Student: How does an antibody grip a surface where greasy helix side chains lie among charged ones, beside an exposed chain end? The target is an integrase from Methylovulum: MSILADEIRRLAHRYVRKGGKAHRRKQVQKLLLFVAWVETQEPVGHPARLGKRHVIGFWRAHDGLSDKTRYGYWLALCVLWGWLDKPGKPPRPFLRG
The starting antibody Fv, numbered sequentially along each chain, is: VH: QVQLQESGAEVMKPGASVKISCKATGYDDIFLSAEWVKQRPGHGLEWIGEIWDALGKAYYNEKFKGKATFTADTSSNTAYMQLSSLTSEDSAVYYCARAYGSYDYWGQGTTLTVSS VL: DIELTQSPATLSVTPGDSVSLSCRASQSNSKYFHWYQQKSHESPRLLIKYISTLESGIPSRFSGSGSGTDFTLSINSVETEDFGMYFCQQRYKNQVTFGGGTKLEIK

Predicted complex (target, then binder):
Amino acid sequence: MSILADEIRRLAHRYVRKGGKAHRRKQVQKLLLFVAWVETQEPVGHPARLGKRHVIGFWRAHDGLSDKTRYGYWLALCVLWGWLDKPGKPPRPFLRG
Amino acid sequence: QVQLQESGAEVMKPGASVKISCKATGYDDIFLSAEWVKQRPGHGLEWIGEIWDALGKAYYNEKFKGKATFTADTSSNTAYMQLSSLTSEDSAVYYCARAYGSYDYWGQGTTLTVSS
Amino acid sequence: DIELTQSPATLSVTPGDSVSLSCRASQSNSKYFHWYQQKSHESPRLLIKYISTLESGIPSRFSGSGSGTDFTLSINSVETEDFGMYFCQQRYKNQVTFGGGTKLEIK
Repeated sequence: MSILADEIRRLAHRYVRKGGKAHRRKQVQKLLLFVAWVETQEPVGHPARLGKRHVIGFWRAHDGLSDKTRYGYWLALCVLWGWLDKPGKPPRPFLRG
Repeated sequence: QVQLQESGAEVMKPGASVKISCKATGYDDIFLSAEWVKQRPGHGLEWIGEIWDALGKAYYNEKFKGKATFTADTSSNTAYMQLSSLTSEDSAVYYCARAYGSYDYWGQGTTLTVSS
Repeated sequence: DIELTQSPATLSVTPGDSVSLSCRASQSNSKYFHWYQQKSHESPRLLIKYISTLESGIPSRFSGSGSGTDFTLSINSVETEDFGMYFCQQRYKNQVTFGGGTKLEIK
């Protein structure tokens, strides 16, 4: 169960109705998995409390995902950073080769 | 309507293995994970573990490591649990549960009977 | 390992009574604490999520409270449909624990 997943769906409401809908839905799905997973590690009450350490923790915990897959998550996290008005970009994944 | 359908009841001999399935239907978005729960009469509910199929990650209760193995087929939205080296202590009802945001859904349960 | 201790093990009541079920955790976990109901021959059903949030479709006579390690499920004016088992659940990191359960039965 994830409160953050509910909040991500609310933030994503307009995003998935514009542009490349299938691509945007896939990005939102990655965000839902990311935030729900973060919630299993520690209590995070609002998406605004998500930060670089949560992203780094996600990369470390999921080093079994391919480089292409992790890059896809990173692109989705860039969208989330924009929704949250965070400066810069989220930490990039560690590449395996 | 969202439904989790588990595979049917099983009667197995000691030492065998069994694979229980949990298929989700009637949804139009992503489930986050699939969890497995054991219930023996008089023992309440025991969490076996969970699988995050899209992340390729599984977490097990230490008591069930080596007993249970989780797999999933994302394309069919089906989660699986294999139980190995069956004993009479494995006779129970096994539930699957899946989360959709802050909501969860439960399967109908699969009754496993292990007897000689 | 987190342990959840539910009390009492059995609670015998008459419809219309108000009751409280207790669950005590061995470690504090801020809000990942939930209550489930299981009626005879049925799957568990989520009643209360995140300590005090009522699940959709659950009657308002159910409520949850607590903090730290001590949690309570309250039923105001028990109805005949409320008899059954009640389980608390806590998630801590990558582990989930259920309490041993409280049986709510008709006196």

Tutor: It has to cover the hydrophobic groups while giving any buried polar ones a partner. The structures and binding changes here are all computed, and no measurement has confirmed them.

Student: The first step puts threonine in place of VH Gly101, whose backbone hydrogen-bonds to target Ser2, and arginine in place of VL Tyr32, which hydrogen-bonds to target Glu39 and lies against Pro43. Is this a weaker binder?

Tutor: Yes, much weaker by prediction, so the start remains the current lead. No reliable pose emerges, leaving the cause open.

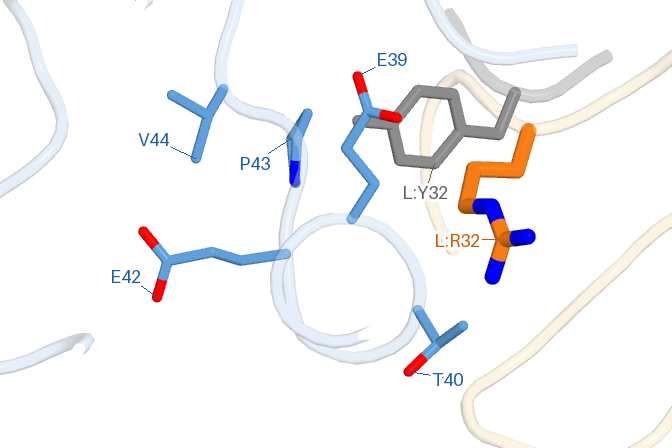
Arginine in place of VL Tyr32 near target Glu39 and Pro43, with the old side chain gray, the new orange and the target blue. Only one of the repeated predictions is pictured each time, with dashes for its possible hydrogen bonds; the description keeps to bonds found in a majority of the models.

Student: Next come asparagine in place of VH Trp52, which rests on target Ala36, Trp37 and Thr40, and arginine in place of VH Ser102, which hydrogen-bonds to target Ser2 and Asp6. Gain, loss, or wash?

Tutor: A large predicted loss, with no trustworthy pose. Asparagine probably cannot replace the indole's broad surface, though arginine may also hurt.

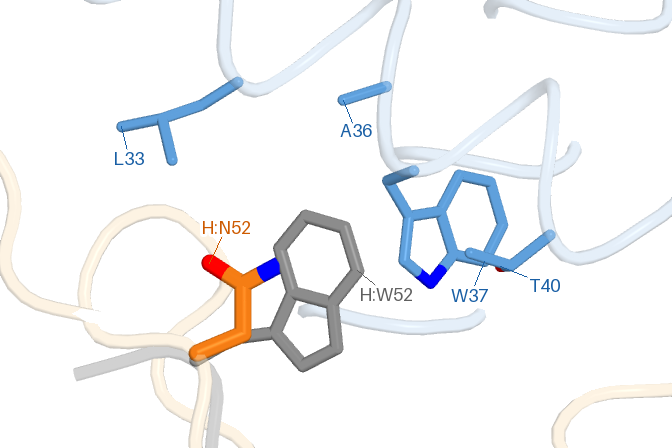
Asparagine in place of VH Trp52, overlaid on the earlier pose by target Ala36, Trp37 and Thr40.

Student: Take threonine in place of that same VH Ser102, with valine in place of VH Asp104, which grazes target Met1. Worth pursuing?

Tutor: Yes, it is predicted to bind better and becomes the current lead. Thr102 keeps the bonds to Asp6, loses the one to Ser2, and packs against Ile3 and Asp6. Val104 makes no steady contact here. The added methyl or the removed charge could be helping.

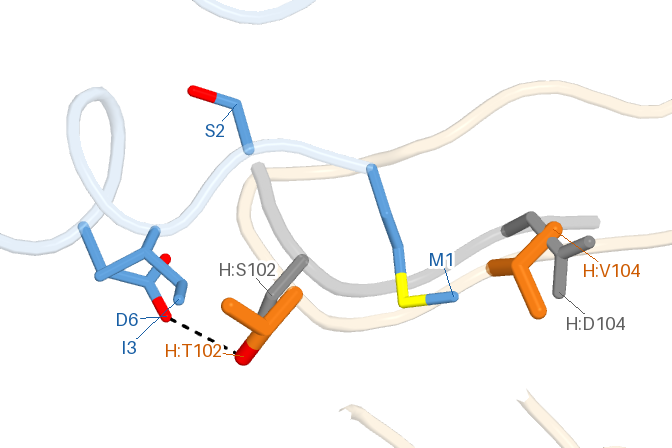
Threonine in place of VH Ser102 and valine in place of VH Asp104, near target Met1, Ile3 and Asp6.

Student: Consider valine in place of VH Leu55, which nestles against target Trp37, Phe58 and His62, and tyrosine in place of VL His34, which touches target Met1. Would that beat the current lead?

Tutor: Probably not; it is predicted to fall far short, and its pose is uncertain. Valine may be too short for that aromatic cluster, or tyrosine too bulky beside Met1.

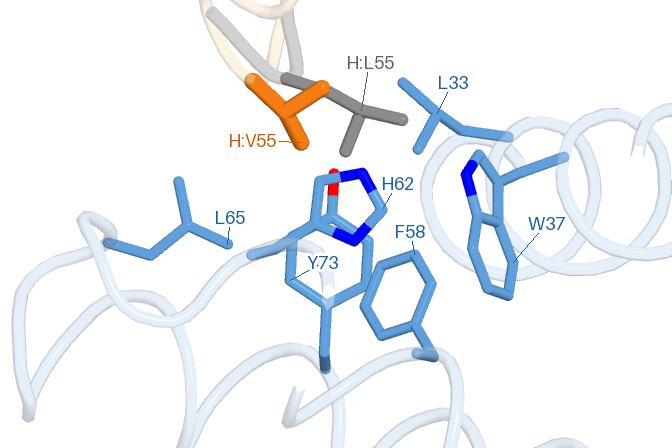
Valine in place of VH Leu55, near target Trp37, Phe58 and His62.

Student: Now asparagine in place of VH Gly101, the backbone partner of target Ser2, and lysine in place of VL His34, beside target Met1. Tighter or looser?

Tutor: Much looser, the prediction says. Asn101 reaches Arg9 but drops the Ser2 bond, and Lys34 leaves Met1. VH also loses packing on Ile3 and Ala36, which new VL contacts apparently cannot offset.

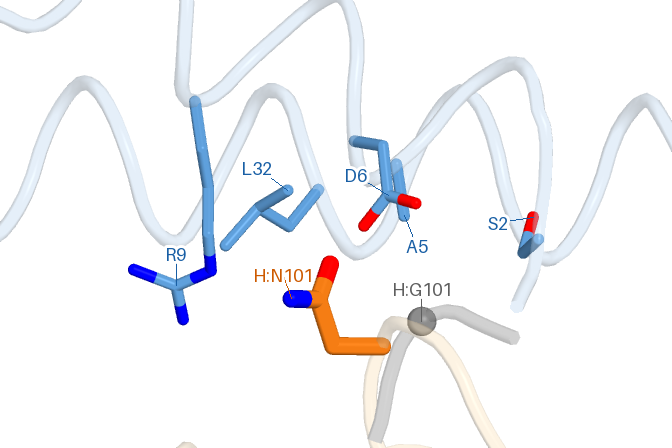
Asparagine in place of VH Gly101, near target Ser2, Asp6 and Arg9.

Student: Does binding weaken with threonine in place of VH Trp52, over the target helix, and methionine in place of VH Lys57, which touches target His62 and hydrogen-bonds to the Ala61 backbone?

Tutor: Yes, the predicted drop is large, and no dependable pose forms. Shrinking Trp52 is again suspect, but methionine also lacks lysine's hydrogen-bonding amine.

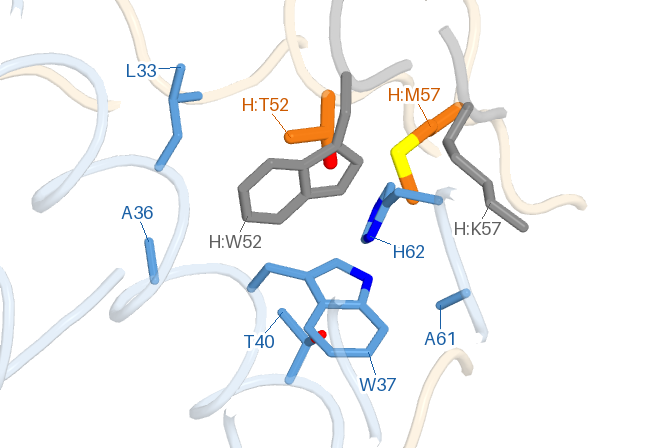
Threonine in place of VH Trp52 and methionine in place of VH Lys57, overlaid on the earlier pose by target Trp37, Ala61 and His62.

Student: A quick check on isoleucine in place of VH Leu55, in the aromatic cluster, with alanine in place of VL Tyr50, which packs on target Ile3: gain, loss, or wash?

Tutor: A heavy predicted loss. Ile55 keeps Trp37 and His62 but misses Phe58, suggesting that where the chain branches matters. Ala50 still touches Ile3, though with much less surface to offer.

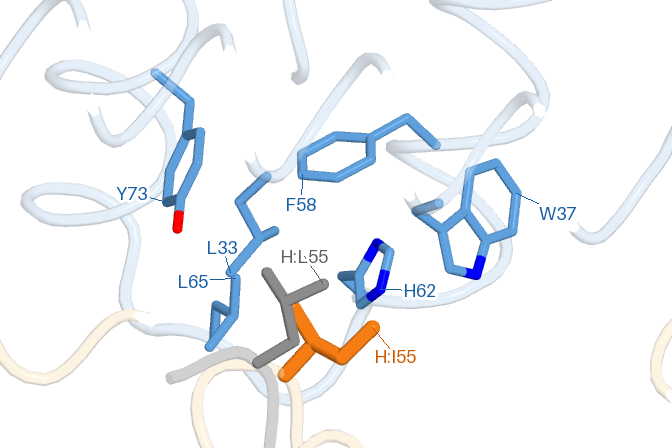
Isoleucine in place of VH Leu55, near target Trp37, Phe58 and His62.

Student: Is isoleucine in place of VH Leu55 worth pursuing alongside lysine in place of VL Asn94, which hydrogen-bonds to target Gln41?

Tutor: No, it is expected to bind far worse, with no convincing pose. Isoleucine is common to both this step and the previous one, but its partners could each be harmful too.

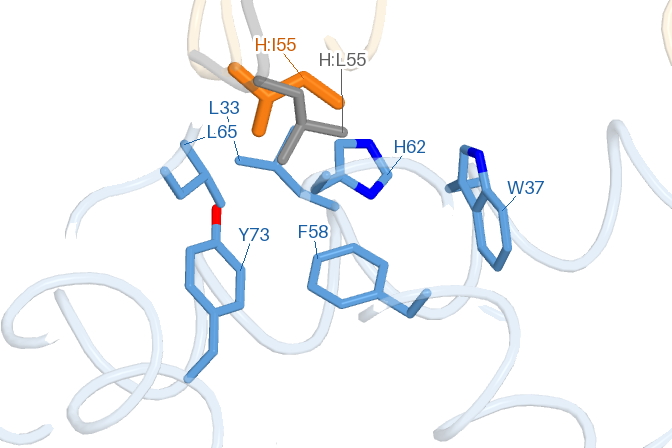
Isoleucine in place of VH Leu55, with target Trp37, Phe58 and Tyr73.

Student: Suppose we had leucine in place of VH Ala54, which touches target Leu33, and aspartate in place of VH Gly101, bonded to target Ser2. Would it beat the current lead?

Tutor: Probably not; the prediction puts it far behind and settles on no pose. Aspartate might be repelled by target Asp6, despite nearby Arg9, but leucine's share is unknown.

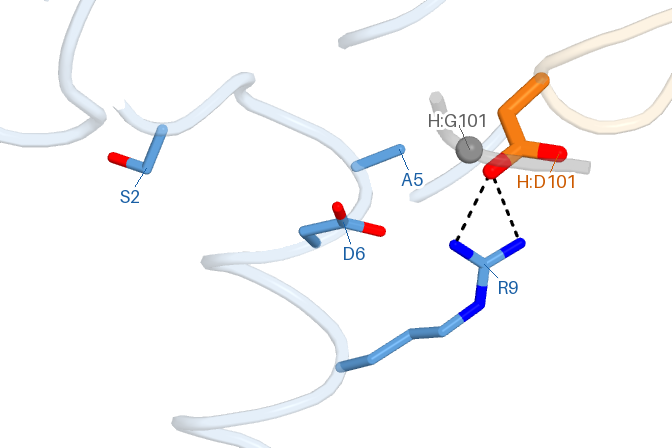
Aspartate in place of VH Gly101, near target Ser2, Asp6 and Arg9.

Student: Tighter or looser with leucine in place of VH Asp29, which skims target Arg25 and Gln29, and threonine in place of VH Phe31, which brushes target Leu33?

Tutor: Predicted to be far looser. Leu29 finds no steady partner, and Thr31 still only brushes Leu33. Elsewhere, VH Ala54 leaves Leu33 and VH Thr102 leaves Ile3. Such light contacts hardly explain the drop; perhaps the loop changes shape.

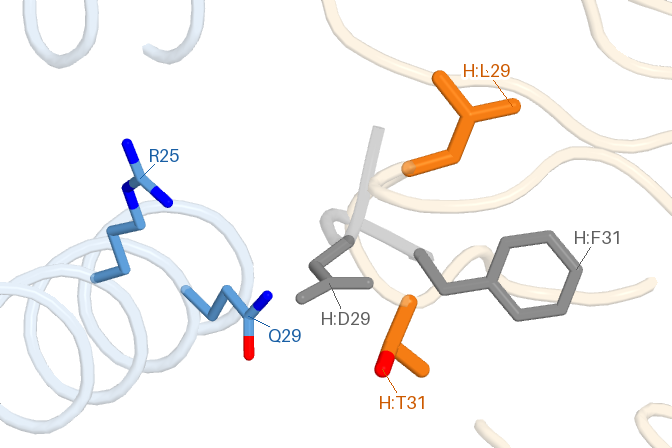
Leucine in place of VH Asp29 and threonine in place of VH Phe31, with target Arg25 and Gln29.

Student: This step has glutamine in place of VH Tyr59, which hydrogen-bonds to target Trp37, and leucine in place of VL Lys93, whose backbone bonds to target Thr40. Is it weaker?

Tutor: Yes, predicted weaker, though not drastically. Both bonds go, and VH Leu55 slips off Trp37. VL Asn94 picks up a backbone bond to Thr40, which may soften the loss.

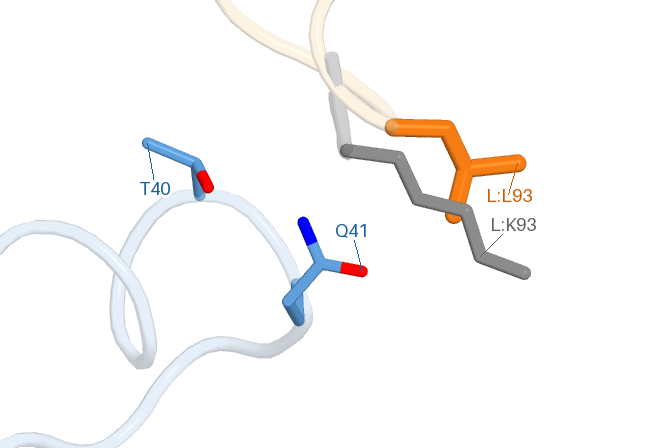
Leucine in place of VL Lys93, near target Thr40 and Gln41.

Student: What about glutamine in place of VH Ala54, against target Leu33, and valine in place of VH Gly101, bonded to target Ser2? Gain, loss, or wash?

Tutor: A predicted gain, and it becomes the current lead. Gln54 stays on Leu33. Val101 keeps the Ser2 bond and adds packing on Ala5, Asp6 and Arg9, although VH Thr102 loses Ile3 and its backbone bond to Asp6. Valine plausibly fills space that glycine leaves empty and that polar side chains may suit less, but glutamine could share the credit.

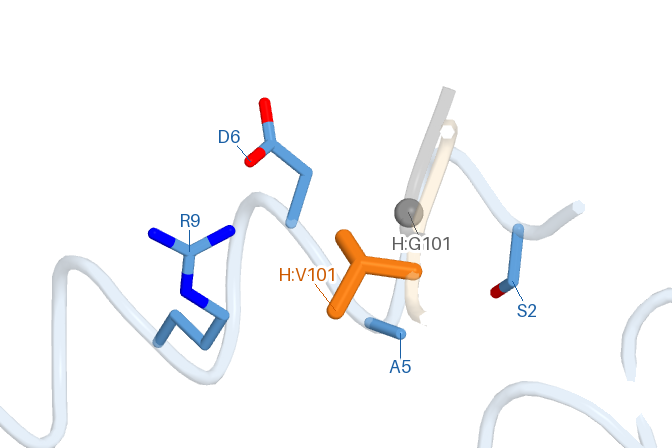
Valine in place of VH Gly101, with target Ser2, Ala5, Asp6 and Arg9.

Student: Is it worth pursuing glutamate in place of VH Asp29, now hydrogen-bonded to target Gln29, with valine in place of VH Ala99, which grazes target Met1?

Tutor: No, predicted binding is far worse. The antibody docks differently, with Glu29 forming a salt bridge to Lys26 and Val99 meeting Arg9. Those contacts apparently do not repay leaving the old arrangement.

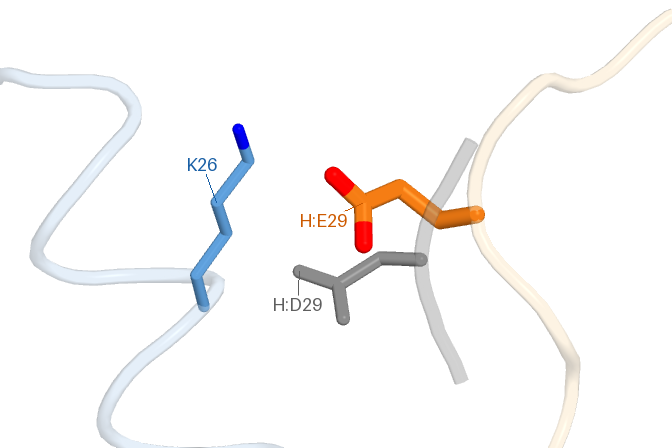
Glutamate in place of VH Asp29 near target Lys26, with the old binder overlaid on the new pose.

Student: Take phenylalanine in place of VH Ile30, on target Gln29 and Leu33, and tyrosine in place of VH Leu32, on target Leu32, Leu33 and Ala36. Would that beat the current lead?

Tutor: Probably not; it is predicted to fall short. Both rings keep those partners, but VH Gln54 loses Leu33 and VH Lys57 loses its Ala61 bond. The extra bulk may nudge the neighboring loop.

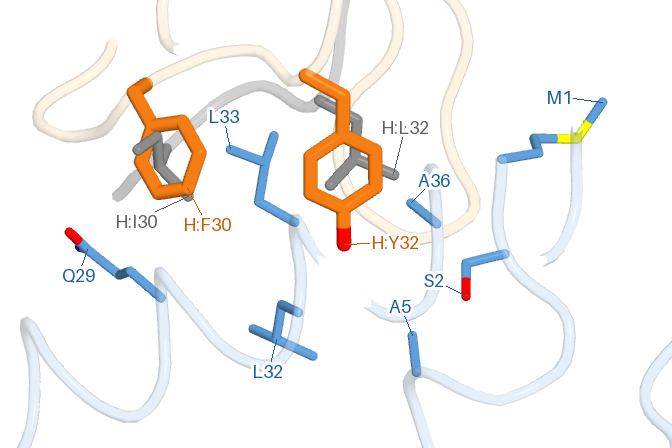
Phenylalanine in place of VH Ile30 and tyrosine in place of VH Leu32, against target Gln29, Leu32, Leu33 and Ala36.

Student: Tighter or looser with tyrosine in place of VH Thr102, packed on target Asp6, and lysine in place of VL Tyr32, which holds target Glu39 and Pro43?

Tutor: Far looser, as modelled. Tyr102 still meets Asp6, while VH Trp52 loses Leu33. Lys32 bonds to the backbone of Glu39, forms no salt bridge and gives up Pro43. As with arginine earlier, positive charge seems a poor substitute for the ring, though Tyr102 may also be too big.

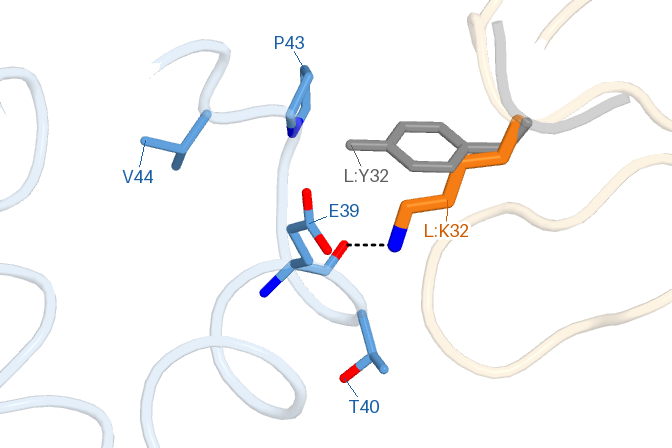
Lysine in place of VL Tyr32, near target Glu39 and Pro43.

Student: Would lysine in place of VH Tyr59, the partner of target Trp37, and tyrosine in place of VL Lys93, now just grazing target Thr40 and Gln41, weaken binding?

Tutor: Yes, greatly, by prediction. The pose changes, leaving Lys59 without a steady partner and putting Tyr93 on Ile3. Both replacements of Tyr59 lose the Trp37 bond, so it may help position the antibody.

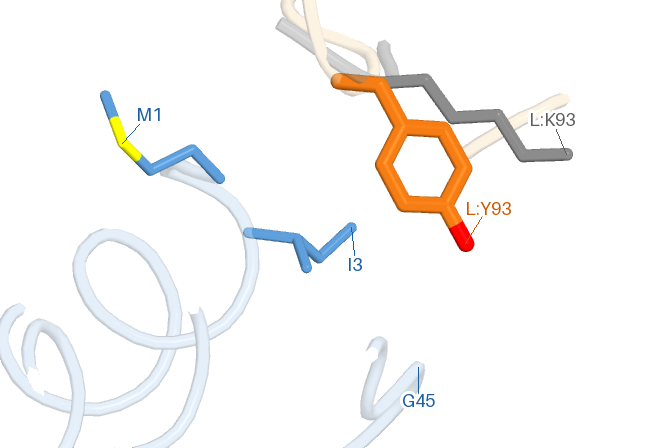
Tyrosine in place of VL Lys93 near target Ile3, with the old binder overlaid on the new pose.

Student: Then valine in place of VH Leu55, whose cluster now includes target Tyr73, and aspartate in place of VL Tyr50, which covers target Ile3 and bonds to the Ser2 backbone. Gain, loss, or wash?

Tutor: A large predicted loss. In an altered pose, Val55 sits on Ala36 and Thr40, and Asp50 holds nothing steadily. Two separate hydrophobic footholds are lost, which probably explains it.

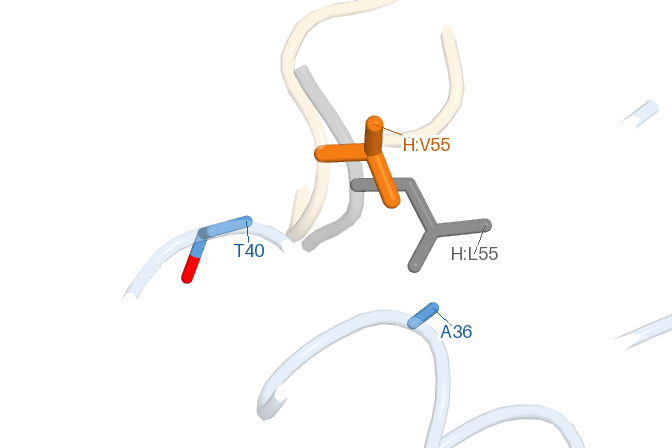
Valine in place of VH Leu55 near target Ala36 and Thr40, with the old binder overlaid on the new pose.

Student: Which design comes out best overall?

Tutor: The current lead, carrying Gln54, Val101, Thr102 and Val104 in VH. It is predicted to bind far better than the start, with a confidently modelled interface: VH: QVQLQESGAEVMKPGASVKISCKATGYDDIFLSAEWVKQRPGHGLEWIGEIWDQLGKAYYNEKFKGKATFTADTSSNTAYMQLSSLTSEDSAVYYCARAYVTYVYWGQGTTLTVSS VL: DIELTQSPATLSVTPGDSVSLSCRASQSNSKYFHWYQQKSHESPRLLIKYISTLESGIPSRFSGSGSGTDFTLSINSVETEDFGMYFCQQRYKNQVTFGGGTKLEIK

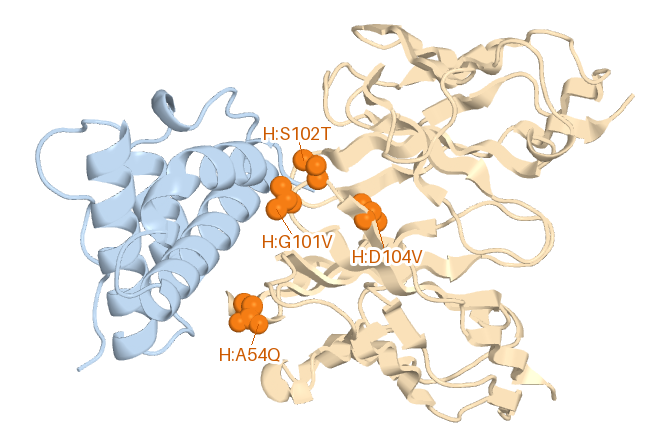
The final complex, with the target pale blue, the binder pale orange and side chains differing from the start as orange spheres.

Student: So what does this target want from a binder?

Tutor: Since the mutations come in pairs, single-position preferences are inferences. Along the helix bearing target Leu33, Ala36 and Trp37, the predictions favor aliphatic VH Ile30 and Leu32 beside a broad ring, VH Trp52. They favor leucine at VH 55 for the aromatic cluster, with VH Tyr59 bonding to Trp37 and VH Lys57 to the Ala61 backbone.

At the target's N-terminus, they favor compact VH Val101 and Thr102 against Ala5, Asp6 and Arg9, keeping the backbone bond to Ser2. VL Tyr50 covers Ile3, while VL His34 and, in the final model, VH Val104 touch Met1. Farther along, VL Tyr32 holds Glu39 and Pro43, and VL Asn94 bonds to Thr40 and Gln41.

The predictions argue against shrinking the contacting rings or trading them for charges, valine or isoleucine at VH 55, polar side chains at VH 101, and bulky ones at VH 30, 32 and 102.